# Redesigning a minibinder for a DUF2249 domain-containing protein

The target was a bacterial DUF2249 domain-containing protein.

Target sequence: MEKSFIEMSSDKKYKELFIDVSDYEQPEPFEKVIQLLFKMNRGEYIRMHHRKKPLPLIQFIQENGFDCIVHQGSEIPWEIIIWHKTDLEVEQYCLTQFPA

Starting binder: SILFKVLALLYLYMFERFQGGEDPTWEAFEEFIDEELEQEEEDEEDREERRREIKRRGRRLFEAFMERVRRNPASPRENLRFLGNLIVAAAQQ

Folding the sequences together gives this model.
């Protein structure tokens, strides 16, 4: 018998890097997001709100060591959740919190 | 766009530094930016404002990129490929 696996004592287990770029004109949304992509650590994820679906960014993410969930919302048209592809704990957390 | 220019300058600077084996620094990158911009159109009315904006954004991107490089010591080739893929994505914006 080792230790209990049940408790989550803190408010958040993983750090959310939130950014809303809905009111910016290109290329500002892309620039701001890539700065976060450069700085994102293991145990963190980005939650981004965007007015348009950022297809070139999504492709870059999926090809370059990240993964993402893309949601189309009602008030904020696009929400993109981004994490390091090999960070399996953050991946599981994100898939649970932001179900497709 | 200014973002595309900054990424292209960063790529070229990193390519040169990785071949020479010298550690990248902001001060050396800033000097590189100045040298490259001096070889472009001289009579542009907004030249100094454009130069300042390129350096401001360039510093932010350089510092963020170097933080990534230090935390994830990928090979120079892998880091350059990452930047190249970013430039392609930026061109599609």
């Amino acid at each position: 018998m080792e230790k209990s696996f049940i408790e989550m004592s803190s408010d958040k287990k993983y750090k959310e890097l939130f950014i809303d770029v809905s009111d910016y004109e290109q290329p500002e949304p892309f620039e701001k997001v890539i700065q976060l992509l450069f700085k994102m650590n293991r145990g963190e994820y980005i939650r981004m709100h965007h007015r348009k679906k950022p297809l070139p960014l999504i492709q870059f993410i999926q090809e370059n060591g990240f993964d993402c969930i893309v949601h189309q919302g009602s008030e904020i048209p696009w929400e993109i959740i981004i994490w390091h592809k090999t960070d399996l704990e953050v991946e599981q957390y994100c898939l649970t919190q932001f179900p497709a | 766009s200014i973002l595309f220019k900054v990424l292209a300058l960063l790529y070229l600077y990193m390519f040169e530094r990785f071949q020479g084996g010298e550690d990248p620094t902001w001060e050396a990158f800033e000097e590189f930016i100045d040298e490259e911009l001096e070889q472009e159109e001289e009579d542009e009315e907004d030249r100094e404002e454009r130069r300042r904006e390129i350096k401001r954004r360039g510093r932010r991107l350089f510092e963020a990129f170097m933080e990534r490089v230090r935390r994830n010591p990928a090979s120079p080739r892998e880091n350059l490929r990452f930047l190249g893929n970013l430039i392609v994505a930026a061109a599609q914006q």

All structures and binding changes described here were predicted by computation, not observed in experiments.

## Trial 1: Leu86Ala

Leu86, in the binder's fourth helix, lay against the target's Phe30, Ile34, Phe38 and Phe60. With alanine there, the design was predicted to bind about as tightly as the starting sequence, which remained the incumbent.

Ala86 reached only Phe38 and Phe60, while the binder's Leu61 shifted from Ile34 to Gln35 and Phe38. Neighbors may have compensated for the smaller side chain.

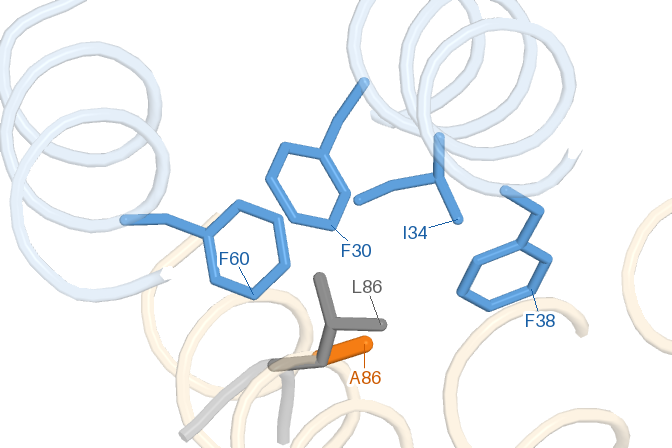
Leu86Ala beside the target's Phe30, Ile34, Phe38 and Phe60, with the old side chain gray, the new one orange and target residues blue. Dashes in these pictures mark polar contacts in a single prediction; the text follows the consensus of the predictions, so the two can differ.

## Trial 2: Ser1Asp, Arg57Phe, Arg71Asp and Leu86Glu

Ser1 had no lasting target contact, and Leu86 sat on the hydrophobic patch. In the binder's third helix, Arg57 formed salt bridges with the target's Glu28 and Glu31, while Arg71 hydrogen-bonded to Asn41 and the Lys39 backbone. Together, the replacements were predicted to reduce affinity sharply and were dropped.

No reliable binding arrangement emerged. Losing both arginines and putting a carboxylate among nonpolar residues were plausible causes, but their effects could not be separated.

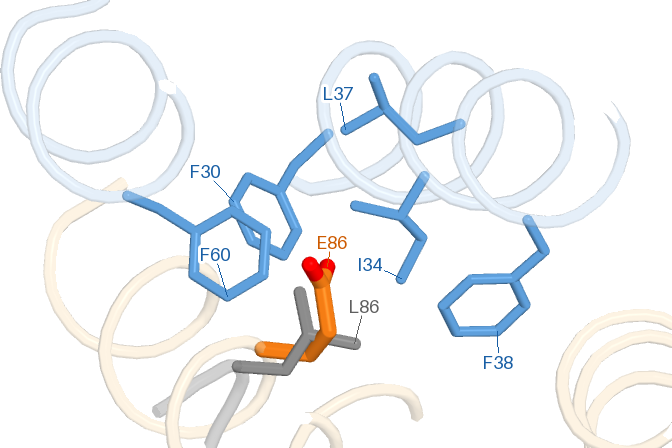
Leu86Glu, overlaid on the earlier pose, with the target's Phe30, Ile34, Leu37, Phe38 and Phe60.

## Trial 3: Asn72Arg and Phe82Leu

The binder's loop residue Asn72 made no steady contact, while Phe82, in the fourth helix, touched the target's Phe38, Phe60, Asn64 and Phe66. There was reason to expect stronger binding from this pair, and it became the incumbent.

Arg72 hydrogen-bonded to the target's His84, and Leu82 kept the old contacts except Phe66. The arginine's longer reach or the leucine's more flexible fit could have supplied the gain.

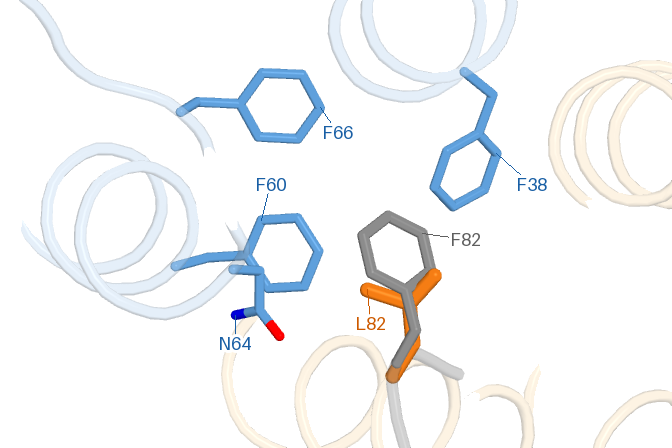
Phe82Leu with the target's Phe38, Phe60, Asn64 and Phe66.

## Trial 4: Arg57Asn, Phe65Tyr, Arg71Met and Ala90Pro

The binder's Arg57 and Arg71 supplied polar links to the target, Phe65 rested on its Phe38, and Ala90 touched its Phe30. The resulting design was a far looser predicted binder than the incumbent and was set aside.

It could not be placed confidently on the target. Proline, which cannot donate a backbone hydrogen bond, may have distorted the fourth helix, though the missing arginines could also have mattered.

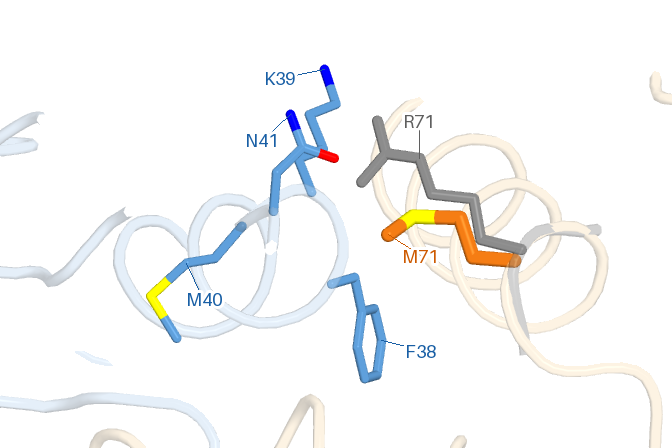
Arg71Met, overlaid on the earlier pose, with the target's Phe38, Lys39, Met40 and Asn41.

## Trial 5: Ser75Glu

Ser75 sat in a binder loop without a stable target contact. Compared with the incumbent, the replacement was predicted to preserve affinity, and it was not kept.

Glu75 found no partner either, so its charge was probably too distant to matter.

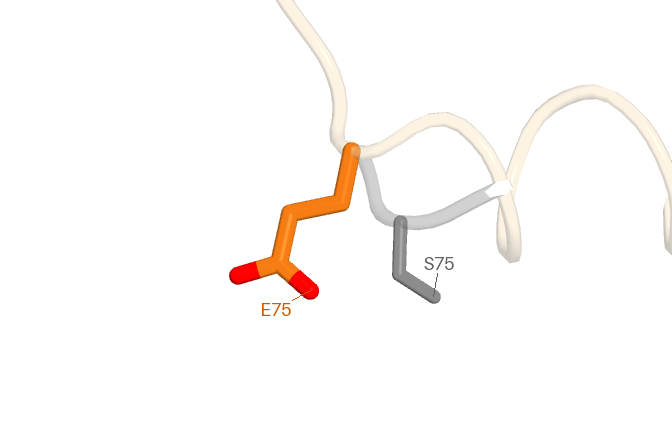
Ser75Glu, with no target residue near enough to be drawn.

## Trial 6: Arg71Ala and Leu86Ala

Arg71 hydrogen-bonded to the target's Lys39 backbone and Asn41, and Leu86 covered the hydrophobic patch. Shortening both was expected to make binding neither stronger nor weaker, so the incumbent stood.

Ala71 only grazed Asn41 and Ala86 retained just Phe60, but the binder's Leu83 picked up Phe38. Arg71's hydrogen bonds seemed dispensable here, perhaps because water could replace them.

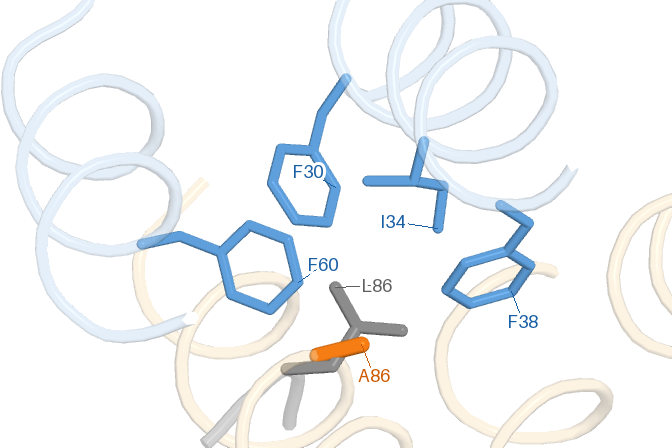
Leu86Ala with the target's Phe30, Ile34, Phe38 and Phe60.

## Trial 7: Arg60Phe

The binder's Arg60, in the third helix, merely brushed the target's Gln35. The phenylalanine variant was a looser predicted binder than the incumbent and was discarded.

The new ring also only skimmed Gln35, and the binder's Arg57 lost its packing against Glu31. A bulky aromatic with nothing to cover may have disturbed its neighbor, although the contacts explained little.

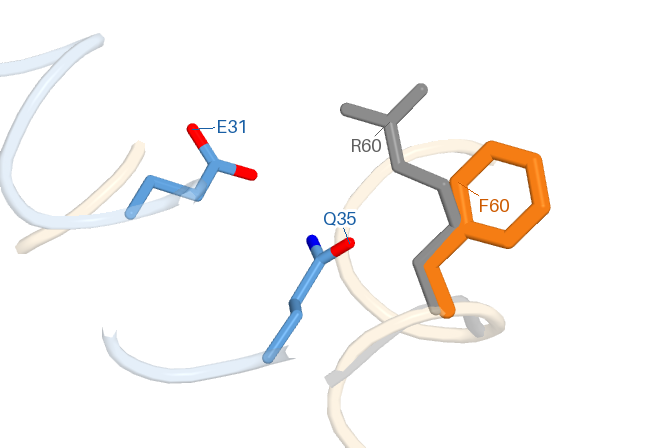
Arg60Phe near the target's Glu31 and Gln35.

## Trial 8: Gln93Leu

Gln93, the binder's last residue, hydrogen-bonded to the target's Gln26 and lay against Phe30 and Pro56. Leucine was predicted to enhance affinity over the incumbent and was carried forward.

Leu93 gave up the hydrogen bond but touched all those residues and added Pro27. The binder's Ala89 also reached Pro56, while Ala90 left Phe30. A site lined with prolines and a phenylalanine probably suited leucine better than an amide.

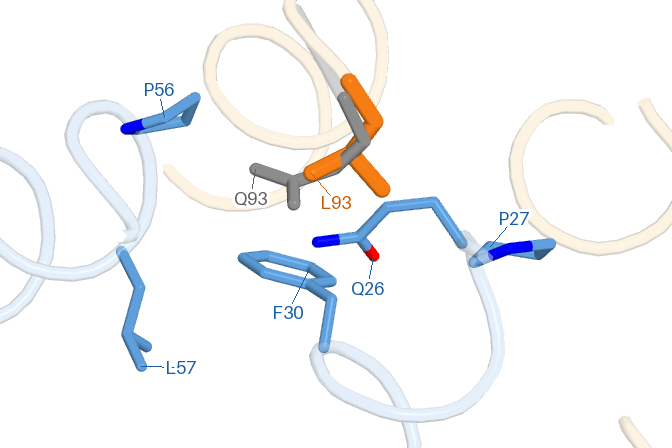
Gln93Leu with the target's Gln26, Pro27, Phe30, Pro56 and Leu57.

## Trial 9: Arg57Ala, Ala64Val, Leu82Gln and Leu86Thr

Arg57 paired with the target's Glu28 and Glu31, and the binder's Ala64, in the third helix, touched Gln35 and Phe38. Leu82 and Leu86 both lay against Phe38 and Phe60. There was reason to expect weaker binding from this set, which was not adopted.

The binder took a different pose, with none of the new residues in steady contact. Making its hydrophobic face more polar while removing salt bridges probably undermined the original arrangement.

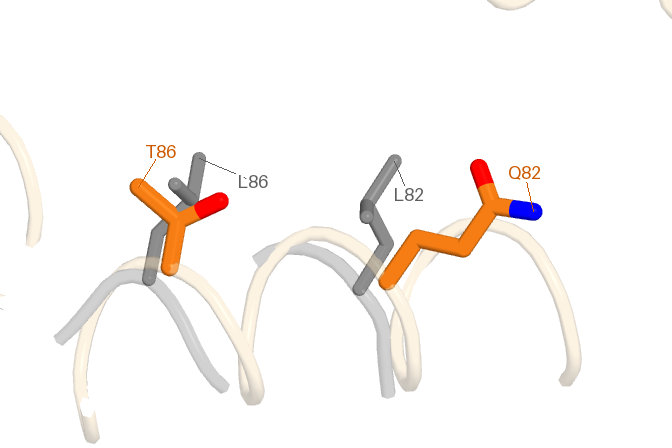
Leu86Thr and Leu82Gln, with the old binder overlaid on the new pose and no target residue near enough to be drawn.

## Trial 10: Leu82Tyr and Leu93Val

Leu82 touched the target's Phe38, Phe60 and Asn64, and Leu93 touched Gln26, Pro27, Phe30 and Pro56. The resulting design was a much looser predicted binder, leaving the incumbent in place.

Both new residues kept the same partners, so the contacts did not explain the drop. Tyrosine's hydroxyl may have been awkward to bury, or the shorter valine may have fitted less snugly.

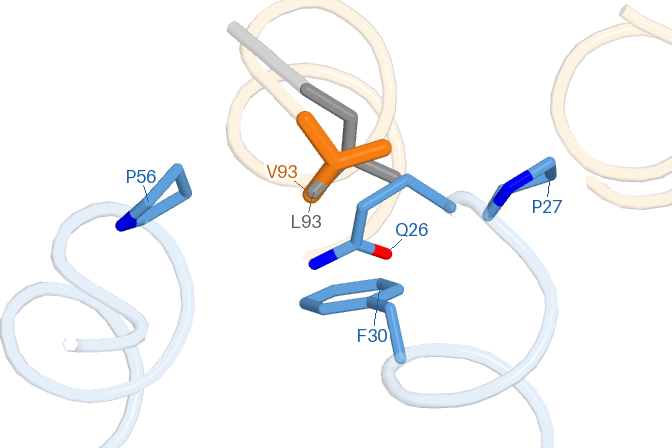
Leu93Val with the target's Gln26, Pro27, Phe30 and Pro56.

## Trial 11: Ala64Gly and Leu86Ala

The binder's Ala64 rested on the target's Gln35 and Phe38, while Leu86 spanned Phe30, Ile34, Phe38 and Phe60. Relative to the incumbent, the pair was predicted to reduce affinity and was dropped.

Gly64 made only glancing contact with Phe38 and Lys39, and Ala86 kept Phe60 alone. Glycine may have cost both packing and helix stability.

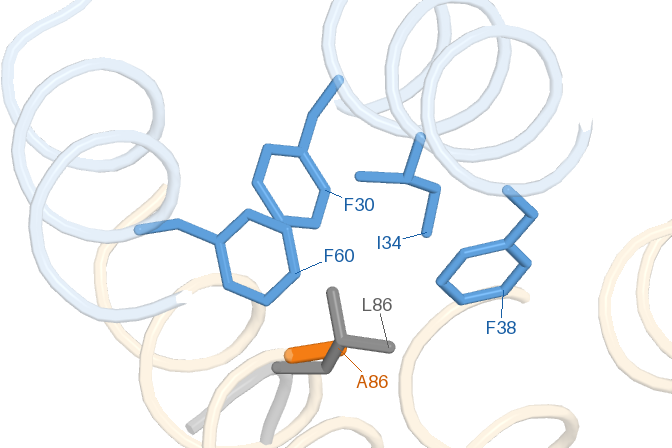
Leu86Ala with the target's Phe30, Ile34, Phe38 and Phe60.

## Trial 12: Leu86Ala

Leu86, still on the same hydrophobic patch, was now replaced alone. Binding was expected to become stronger, and this design took over as the incumbent.

Ala86 touched only the target's Phe60, but the binder's Leu61 gained Ile34 and Gln35, and Ala64 gained Lys39. Arg72 lost its hydrogen bond to His84. The smaller residue may have let the third helix settle closer.

The same replacement had made no predicted difference in the starting design, so its value apparently depended on the surrounding sequence. This result also singled out Ala64Gly as the liability in the previous trial.

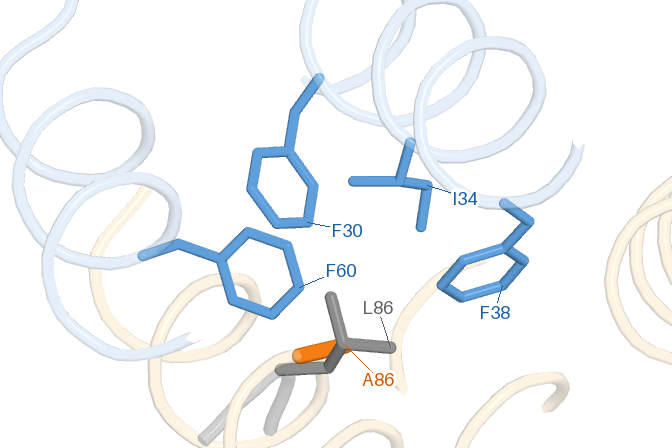
Leu86Ala alongside the target's Phe30, Ile34, Phe38 and Phe60.

## Trial 13: Leu93Asn

Leu93 lay against the target's Gln26, Pro27, Phe30 and Pro56. With asparagine there, the design was a far looser predicted binder than the incumbent and was rejected.

No dependable pose remained. Asparagine is polar and shorter than the original glutamine, so it probably offered neither leucine's nonpolar surface nor glutamine's reach.

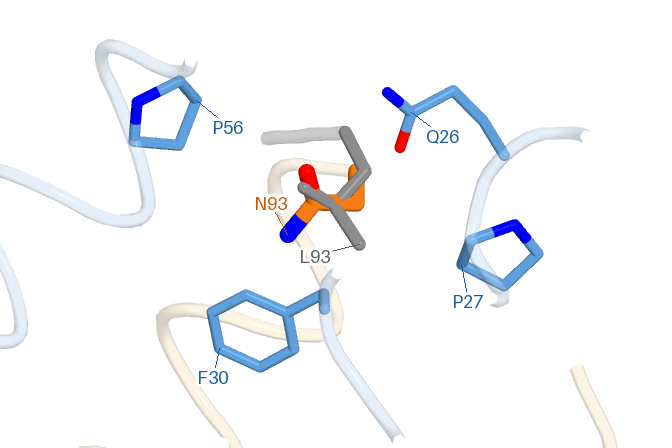
Leu93Asn with the target's Gln26, Pro27, Phe30 and Pro56.

## Trial 14: Asp43Glu, Arg60Leu, Arg68Gly and Asn79Ala

The binder's Asp43 and Asn79 had no steady target contacts. In the third helix, Arg60 brushed the target's Gln35 and Arg68 lay on Phe38. The combination was predicted to enhance affinity and became the incumbent.

Glu43 and Ala79 stayed out of contact, Leu60 still skimmed Gln35, and Gly68 only grazed Phe38 and Lys39. Elsewhere, the binder's Leu61 reached Phe38, Arg72 met His84, and Arg71 traded its hydrogen bond to Asn41 for a salt bridge with Glu44. Removing Arg68's bulk may have allowed this repacking, but no replacement could be credited individually.

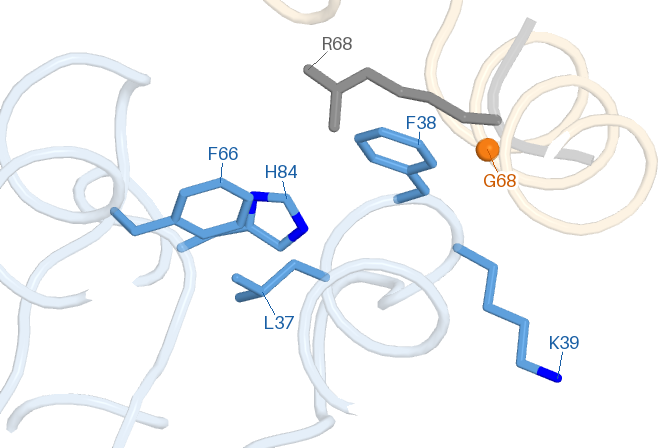
Arg68Gly with the target's Leu37, Phe38, Lys39, Phe66 and His84.

## Trial 15: Glu22Asp, Arg72Asn, Ala86Leu and Leu93Gln

Glu22 had no steady target contact, and Arg72 touched the target's His84 while sitting near the like-charged Arg42. Ala86 met Phe60, and Leu93 covered the site around Pro27 and Phe30. There was reason to expect much weaker binding, so the incumbent stayed.

Asp22 made no lasting contact, Asn72 scarcely reached Asn41, and Gln93 only brushed Pro56. Leu86 regained Ile34 and Phe38, but the binder's Leu3, Leu7 and Leu61 each lost packing. Undoing several earlier replacements together probably loosened the overall fit.

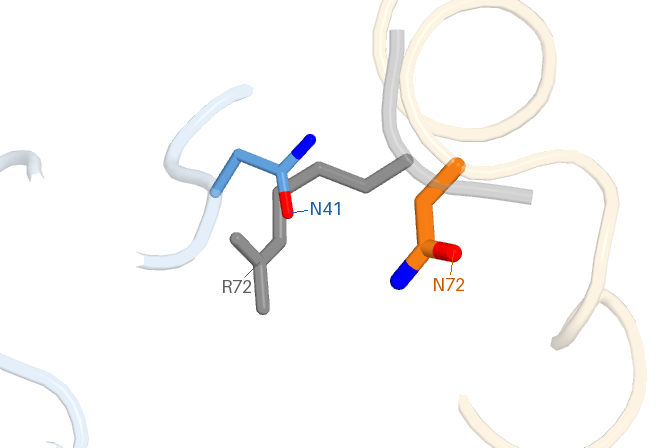
Arg72Asn near the target's Asn41, with the old binder overlaid on the new pose.

## Trial 16: Phe65Tyr

Phe65, in the binder's third helix, rested on the target's Phe38. The tyrosine variant was predicted to bind about as tightly as the incumbent and was not kept.

Tyr65 held the same contact, although Arg71 lost its salt bridge to the target's Glu44. The ring apparently served equally well with or without a hydroxyl.

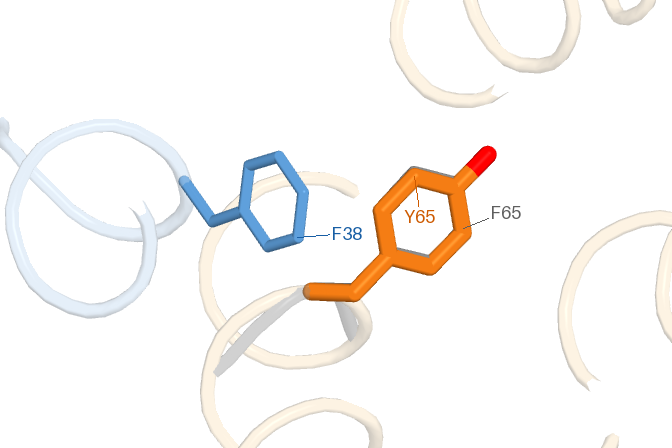
Phe65Tyr with the target's Phe38.

## The final design

The best design came from trial 14 and carried Asp43Glu, Arg60Leu, Arg68Gly, Asn72Arg, Asn79Ala, Phe82Leu, Leu86Ala and Gln93Leu. It had a confidently modelled interface and was predicted to bind far better than the starting design.

Final sequence: SILFKVLALLYLYMFERFQGGEDPTWEAFEEFIDEELEQEEEEEEDREERRREIKRRGRLLFEAFMEGVRRRPASPREALRLLGNAIVAAAQL

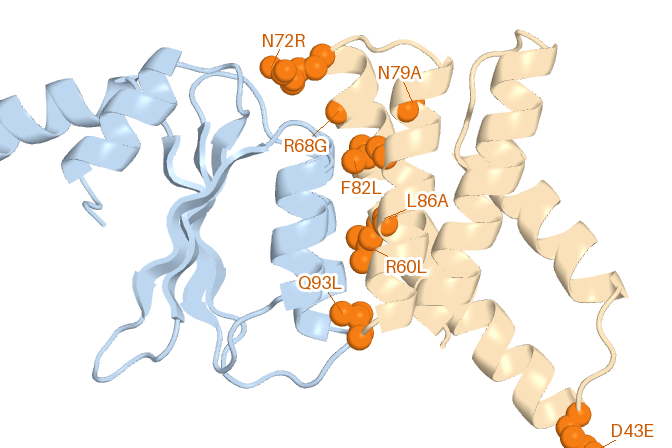
The final complex, with the target pale blue, the binder pale orange and side chains that differ from the start as orange spheres.

## What the predictions favored

The predictions favored nonpolar coverage of the target's Phe30, Ile34, Phe38 and Phe60. Binder leucines at 3, 7, 61, 82 and 83 supplied much of it, alongside phenylalanine or tyrosine at 65. Fit appeared to matter more than bulk: alanine was preferred at 86 once leucines occupied 82 and 93, and alanine beat glycine at 64. Position 93 favored leucine against the target's Gln26, Pro27, Phe30 and Pro56.

Around this core, the binder's Arg57 paired with the target's Glu31, Asn85 hydrogen-bonded to Asn64, and Arg72 touched His84, though none was tested alone. Arg71 reached the Lys39 backbone and Glu44 but seemed less essential.

The clearest replacements to avoid were asparagine at binder position 93, glycine at 64 and phenylalanine at 60. Polar residues at 82 or 86, valine at 93, proline at 90 and the loss of Arg57 appeared only in combinations with weaker predicted binding, so they remained suspects rather than established causes.